# Designing an antibody Fv against BolA

The target is the cell division protein BolA from Erwiniaceae: MKDSEIKKLLITSLPLEKVYVSSDSSNYFKIIAVGKIFSKLNYVQKQQLIYKQLAKYISNNTIHAISIKTYTPEEWSSNKEIGNF

The starting Fv, with each chain numbered sequentially: VH: EVKLVESGGGLVAPGGSLKLSCAASGFTFSDSFMSWVRQTPEKRLEWVAYILDPPSATYYPDTVKGRFTISRDNAKNTLYLQMSSLKSEDTAIYYCIRFEGDERYWGQGTTLTVSS VL: DVLMTQTPLSLPVSLGDQASISCRSSQTLLLSEGYTKLEWYLQKPGQSPKLLIYRASNRASGVPDRFSGSGSGTDFTLKISRVEAEDLGVYYCFQTKKFPLTFGGGTKLEIK

Structure prediction before any mutation:
Amino acid sequence: MKDSEIKKLLITSLPLEKVYVSSDSSNYFKIIAVGKIFSKLNYVQKQQLIYKQLAKYISNNTIHAISIKTYTPEEWSSNKEIGNF
Amino acid sequence: EVKLVESGGGLVAPGGSLKLSCAASGFTFSDSFMSWVRQTPEKRLEWVAYILDPPSATYYPDTVKGRFTISRDNAKNTLYLQMSSLKSEDTAIYYCIRFEGDERYWGQGTTLTVSS
Amino acid sequence: DVLMTQTPLSLPVSLGDQASISCRSSQTLLLSEGYTKLEWYLQKPGQSPKLLIYRASNRASGVPDRFSGSGSGTDFTLKISRVEAEDLGVYYCFQTKKFPLTFGGGTKLEIK
Repeated sequence: MKDSEIKKLLITSLPLEKVYVSSDSSNYFKIIAVGKIFSKLNYVQKQQLIYKQLAKYISNNTIHAISIKTYTPEEWSSNKEIGNF
Repeated sequence: EVKLVESGGGLVAPGGSLKLSCAASGFTFSDSFMSWVRQTPEKRLEWVAYILDPPSATYYPDTVKGRFTISRDNAKNTLYLQMSSLKSEDTAIYYCIRFEGDERYWGQGTTLTVSS
Repeated sequence: DVLMTQTPLSLPVSLGDQASISCRSSQTLLLSEGYTKLEWYLQKPGQSPKLLIYRASNRASGVPDRFSGSGSGTDFTLKISRVEAEDLGVYYCFQTKKFPLTFGGGTKLEIK
């Protein structure tokens, strides 16, 4: 599964401001998502929201493993390390 | 066939309350992201509420925050909008909307009139 | 908030004319490679709004190919190559990138 396909799924399903997807291989993905939608969610709920969009591909082994980081727009803009993207 | 049918609109005095319903069929309601959008008499479209489930969370613009509550009953396939402290500017047709990927499904609308 | 500005407010046409409607956002709606969170709707008299274009340039199912959307970032255009009577109504742009979700003010397409 390509990075761009994961990005499309997340972008089309959720009101997000930024989505970054990278992989060390086609089956291991790192995801960063930025949006106000995360402001009312705890850590587990943020994971659930992203996993829900990808669940079909995880269950059929098209995606082997994912690492998810989520940010509100305020968290994103105030972090110097994030701002270097 | 996706079907959304709003009801519960009517005439309400300023400061009053009203609860709208949206009956849903033709899709798995419990997995869907749902929203309310209103259309003013001037034909402006305004988003007023959005609900996730799961995880359960609700979102509102500042214009209705604290006065409106979106909720859902997944056992009854029904979306709700509880409105309180109603103002004349809340007069509108209220549409129930299903968000599904790139697709958008709108109901026929139900009319709220807040008379001064 | 993302302000959505449509021009013109009213667009009188003759049947068979080309029509062009503009929408401008106060912030970029572009997220990634070809993904722009901009939609176009048509509301015919007495009906609910119906999706015409998603992600700035993709026609929704059943929408005739005389409708085309273009633009990225902040400037968007909806074109109708030959206006038919069924195309009359109010057109709205809508952004789904940032809360609050916001619509343009509408453009009424009407007969001269």

Every structure and effect described here is a model's prediction and has not been checked by experiment.

## CDR-H2 and its neighbours

The first design changed Y to V at position 50 of the heavy chain. The predicted verdict was a large loss. Heavy Y50, in CDR-H2, had only grazed target P15 and I37, yet with valine the model found no reliable binding arrangement. The ring may have supported neighbouring loops, since its own contacts hardly explain the result.

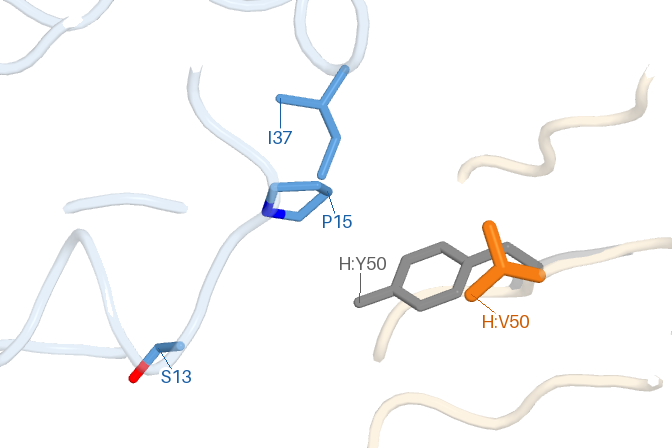
Heavy Y to V at position 50, overlaid on the parent's pose near target S13, P15 and I37, with the old side chain gray, the new one orange and target residues blue. Each close-up shows one of several predicted models, with close polar atoms joined by dashes; the text follows the consensus of the predictions, so the two can differ.

Next came D to Y at heavy position 102 with K to W at light position 97, and the model's call was much worse. Heavy D102 (CDR-H3) had rested against target T12, and light K97 (CDR-L3) against target E17. With two charges replaced by bulky rings, the placement became uncertain, and neither substitution could be singled out.

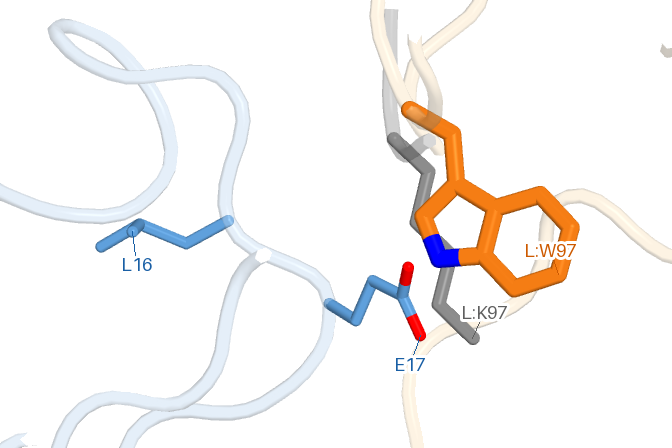
Light K to W at position 97, beside target L16 and E17.

With F to Y at heavy position 33, the predicted grip on the target loosened. Heavy F33, in CDR-H1, had packed against target L14 and L49, while the variant had no dependable pose. Tyrosine adds only a hydroxyl, but burying one among leucines without a hydrogen-bond partner can be costly.

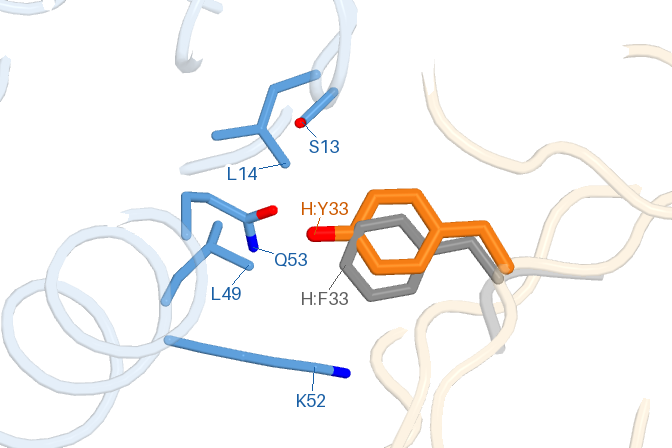
Heavy F to Y at position 33, overlaid on the parent's pose near target L14, L49 and K52.

The binder bearing P to H at heavy position 55 was predicted to stick far worse than the parent sequence. This CDR-H2 proline had nestled against target L41, Q45 and L49. Histidine is larger, more polar and less restrictive of the backbone, and any of these might explain why the model could no longer place the binder.

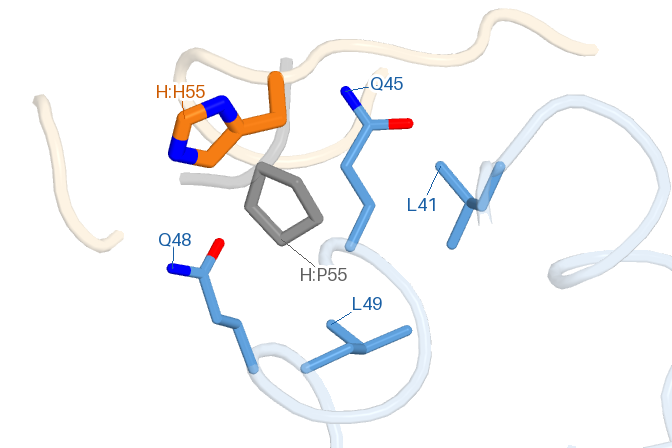
Heavy P to H at position 55, near target L41, Q45 and L49.

## The edges of the interface

According to the prediction, S to D at light position 32 left binding about the same. In CDR-L1, the serine had just brushed target K7 and I11. The aspartate formed a salt bridge with that lysine, and heavy P54 picked up contact with target K52. Exposed charge pairs often barely repay the cost of shedding water, which may be why the parent sequence stayed in place.

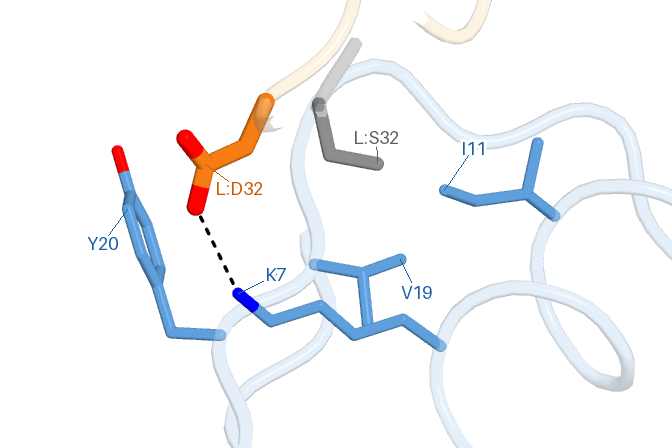
Light S to D at position 32, near target K7 and I11.

With P to Y at heavy position 55, the binder appeared in the model to bind far less tightly. The proline's fit against target L41, Q45 and L49 again gave way to an unresolved pose. Both replacements were large rings, suggesting limited room or a need for proline's rigidity.

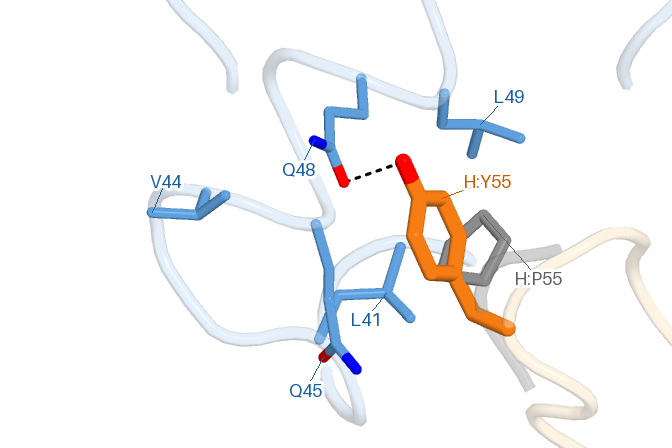
Heavy P to Y at position 55, near target L41, Q45 and L49.

For D to K at heavy position 31, the computed verdict was a gain. The backbone of this CDR-H1 aspartate had hydrogen-bonded to target K52, whereas the lysine made no lasting contact. Instead, heavy D53 formed a salt bridge with target K52, perhaps because it no longer had an acidic competitor. The gain came even though heavy P55 lost touch with target L41 and L49, and heavy K65 approached the like-charged target K36. This design became the parent sequence.

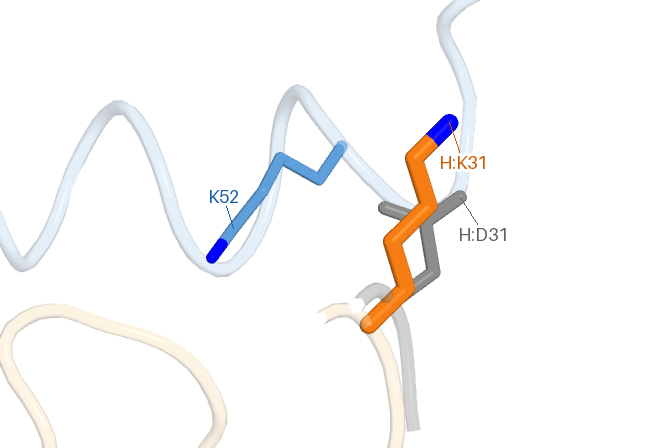
Heavy D to K at position 31, with target K52.

## Packing along both chains

L to Y at heavy position 52, together with K to L at light position 37, drew a much worse call from the model. Heavy L52 had packed against target I37 and L41, and light K37 had hydrogen-bonded to the backbone of target I11 and L14. The variant could not be docked with confidence. Tyrosine may have crowded the hydrophobic patch, and a leucine side chain cannot donate hydrogen bonds, so either could have been responsible.

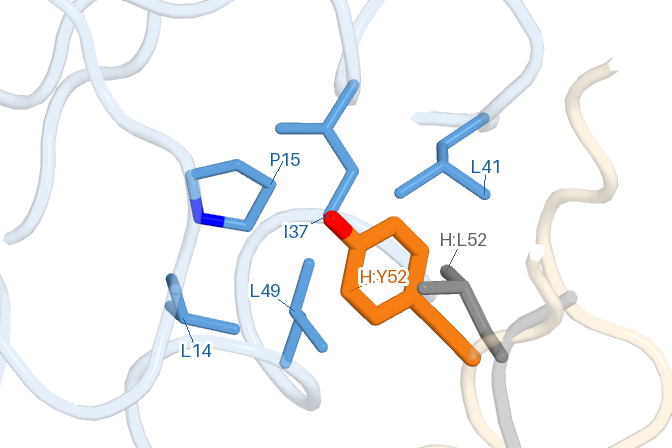
Heavy L to Y at position 52, near target I37, L41 and L49.

After Y to F at light position 35, the predicted grip neither tightened nor loosened appreciably. This CDR-L1 ring still lay against target K8 and I11, but lost its hydrogen bond to the backbone of target S4. The hydroxyl therefore seemed dispensable. The substitution was not carried forward.

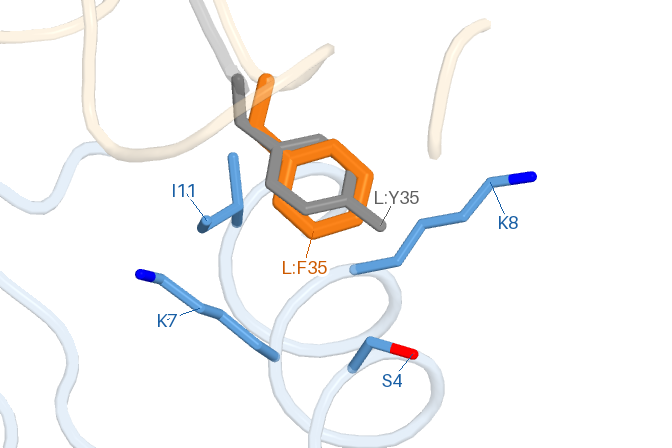
Light Y to F at position 35, near target S4, K8 and I11.

The binder bearing D to Y at heavy position 102 and F to Y at light position 99 was expected to stick far worse than the parent sequence. Heavy D102 had touched target T12, while light F99 (CDR-L3) had covered target P15, K36 and I37. No convincing complex emerged. A hydroxyl may be unwelcome on that largely nonpolar patch, but its effect was not isolated.

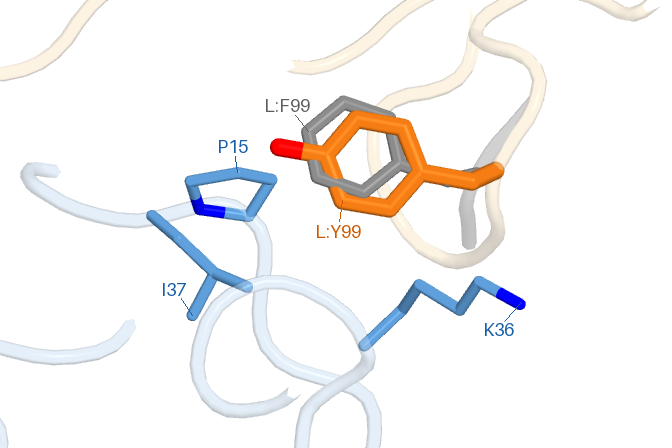
Light F to Y at position 99, near target P15, K36 and I37.

According to the prediction, L to S at heavy position 52 plus S to W at light position 32 bound far worse, with no settled pose. Serine would have removed much of the leucine's packing against target I37 and L41. Tryptophan, meanwhile, put a large ring where the light-chain serine had only skimmed target K7 and V19. Lost packing and added crowding were both plausible causes.

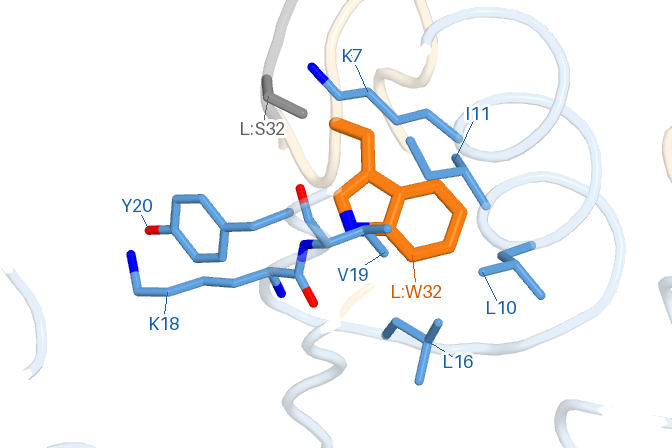
Light S to W at position 32, overlaid on the parent's pose near target K7, I11 and V19.

With R to L at light position 55 and F to S at light position 99, modelled binding appeared far weaker. Light R55 (CDR-L2) had leaned on target T12 while sitting near the like-charged target K8. Any relief from that repulsion was not enough to keep a trustworthy pose. Losing the ring over target P15, K36 and I37 may have mattered more, though the pair was only tested together.

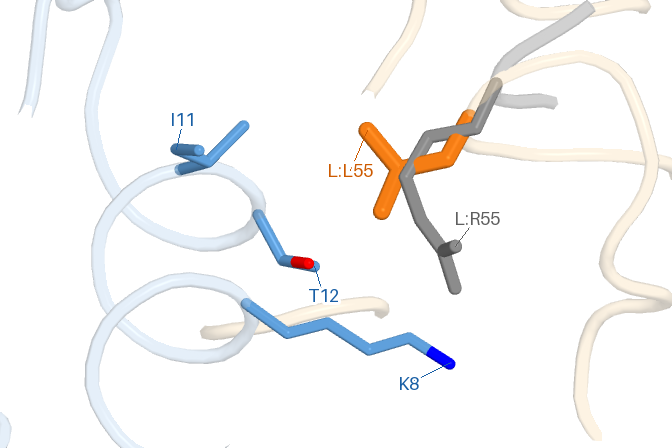
Light R to L at position 55, near target K8, I11 and T12.

## CDR-L1 and the surrounding loops

For L to V at light position 31, the predicted verdict was a large gain. The leucine had touched target I11 and E17, and the valine kept both while adding target L16 and K18. Heavy K65 also moved clear of target K36. The shorter, branched side chain probably let CDR-L1 settle closer to the target's strand. This became the parent sequence.

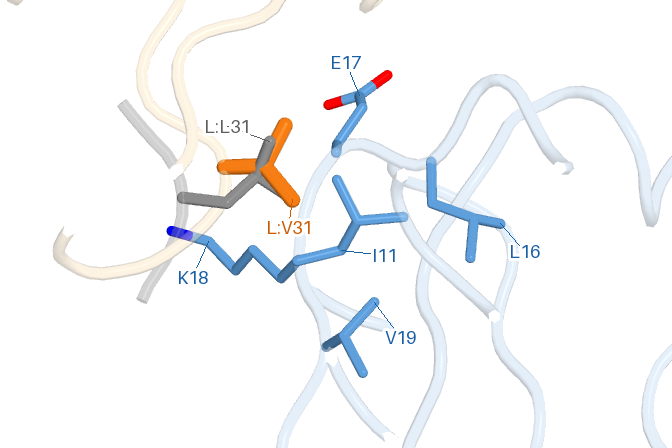
Light L to V at position 31, near target I11, L16, E17 and K18.

G to L at heavy position 101 came with D to Y at heavy position 102, and the computed call was worse. The glycine had scarcely reached target T12 and S13, whereas the leucine packed against both and against target L9. The tyrosine kept the aspartate's contact with target T12. Light Y35 and R55 gained hydrogen bonds too, so the contacts did not explain the loss. Strain in CDR-H3 was one possibility.

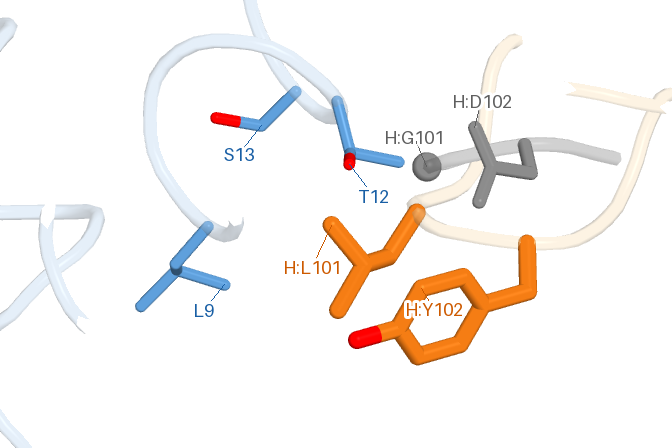
Heavy G to L at position 101 and D to Y at position 102, near target L9, T12 and S13.

With F to R at heavy position 33, the predicted grip loosened sharply. The phenylalanine had been packing against target L14, and with arginine the binder's position became doubtful. Like the earlier tyrosine, arginine brought a polar group to a spot that seemed to prefer plain hydrocarbon.

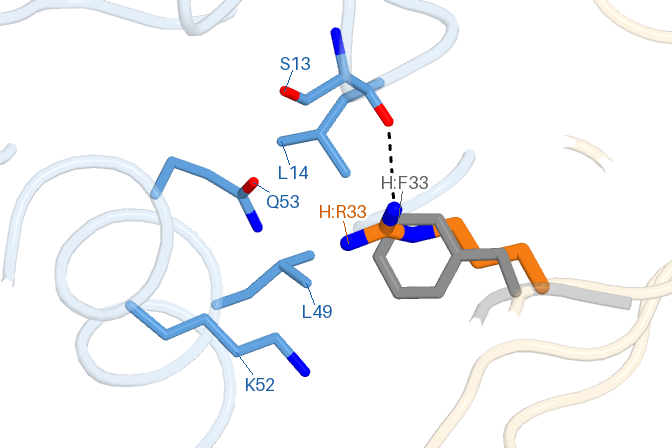
Heavy F to R at position 33, near target L14, L49 and K52.

The binder bearing P to I at heavy position 54 and K to R at light position 97 was predicted to stick better than the parent sequence. Heavy I54 packed against target Q45, replacing the proline's backbone hydrogen bond to target K52. Light R97 kept the lysine's contact with target E17 and added a hydrogen bond to its backbone, despite lying near the positive target K18.

Elsewhere, heavy Y50 and L52 gained packing on target P15 and L41, respectively, and light Y35 bonded to the backbone of target S4. Heavy P55 let go of target Q45, and light S32 of target K7. The interface seemed to have resettled, with no way to divide the credit, and both substitutions were carried forward.

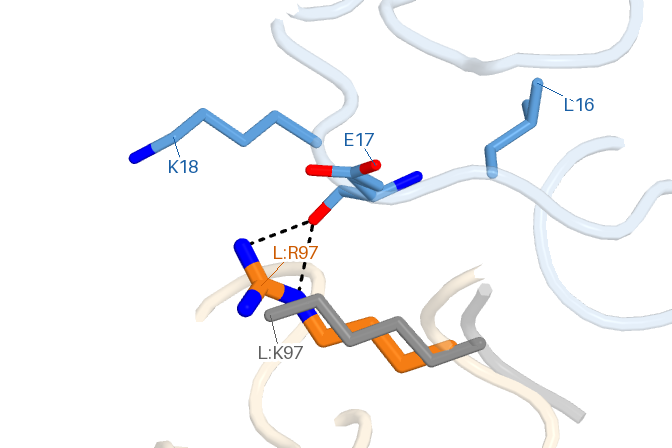
Light K to R at position 97, near target L16, E17 and K18.

According to the prediction, F to W at heavy position 33 with D to S at heavy position 53 bound far worse and had no clear pose. Tryptophan may have been too large for the space beside target L14, while serine could not keep the salt bridge to target K52. Either might have been enough.

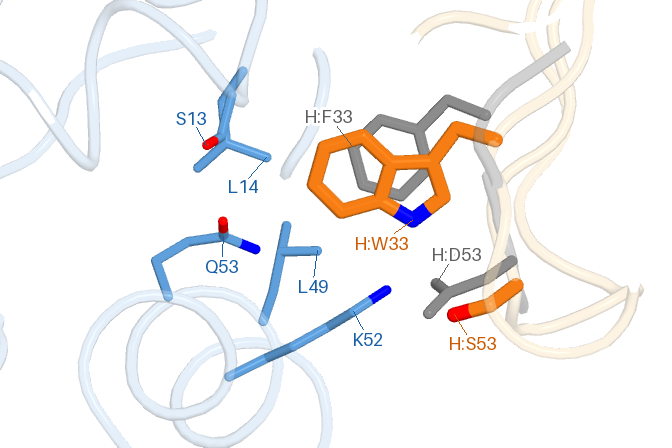
Heavy F to W at position 33 and D to S at position 53, near target L14, L49 and K52.

## The whole interface

The best design combined heavy D to K at position 31, heavy P to I at position 54, light L to V at position 31 and light K to R at position 97. It was predicted to bind far better than the starting Fv, with a confidently modelled interface.

Its sequence: VH: EVKLVESGGGLVAPGGSLKLSCAASGFTFSKSFMSWVRQTPEKRLEWVAYILDIPSATYYPDTVKGRFTISRDNAKNTLYLQMSSLKSEDTAIYYCIRFEGDERYWGQGTTLTVSS VL: DVLMTQTPLSLPVSLGDQASISCRSSQTLLVSEGYTKLEWYLQKPGQSPKLLIYRASNRASGVPDRFSGSGSGTDFTLKISRVEAEDLGVYYCFQTRKFPLTFGGGTKLEIK

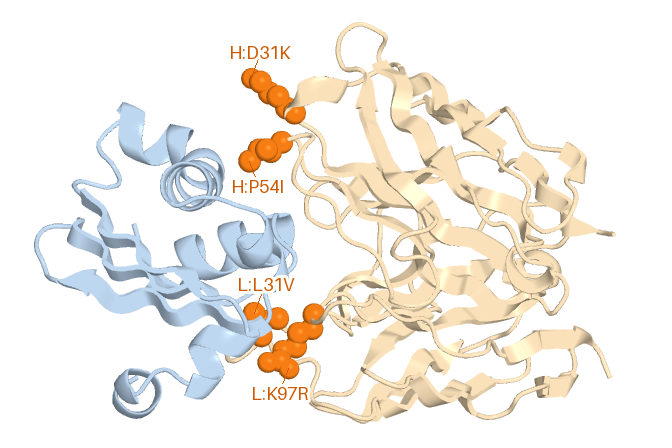
The final complex, with the target pale blue, the binder pale orange and the side chains that differ from the start as orange spheres.

The predictions favored closely fitted nonpolar side chains over target L14, P15, I37 and L41, supplied by heavy F33, Y50 and L52 and light F99. Along target I11 and L16 to K18, they preferred a compact valine at light position 31. A ring at light position 35 covered target K8 and I11, with or without its hydroxyl.

Around that core, the favored design placed an acid at heavy position 53 for target K52, isoleucine at heavy position 54 against target Q45, and long basic side chains at light positions 97 and 98 beside target E17. Heavy T58, heavy Y59 and light K37 added hydrogen bonds, though none was tested alone.

The predictions argued against polar groups at heavy position 33, shrinking heavy Y50 to valine, and large rings in place of heavy P55. Every design with tyrosine at heavy position 102 also fared worse, though always alongside another substitution. Overall, they favored a close fit over added bulk.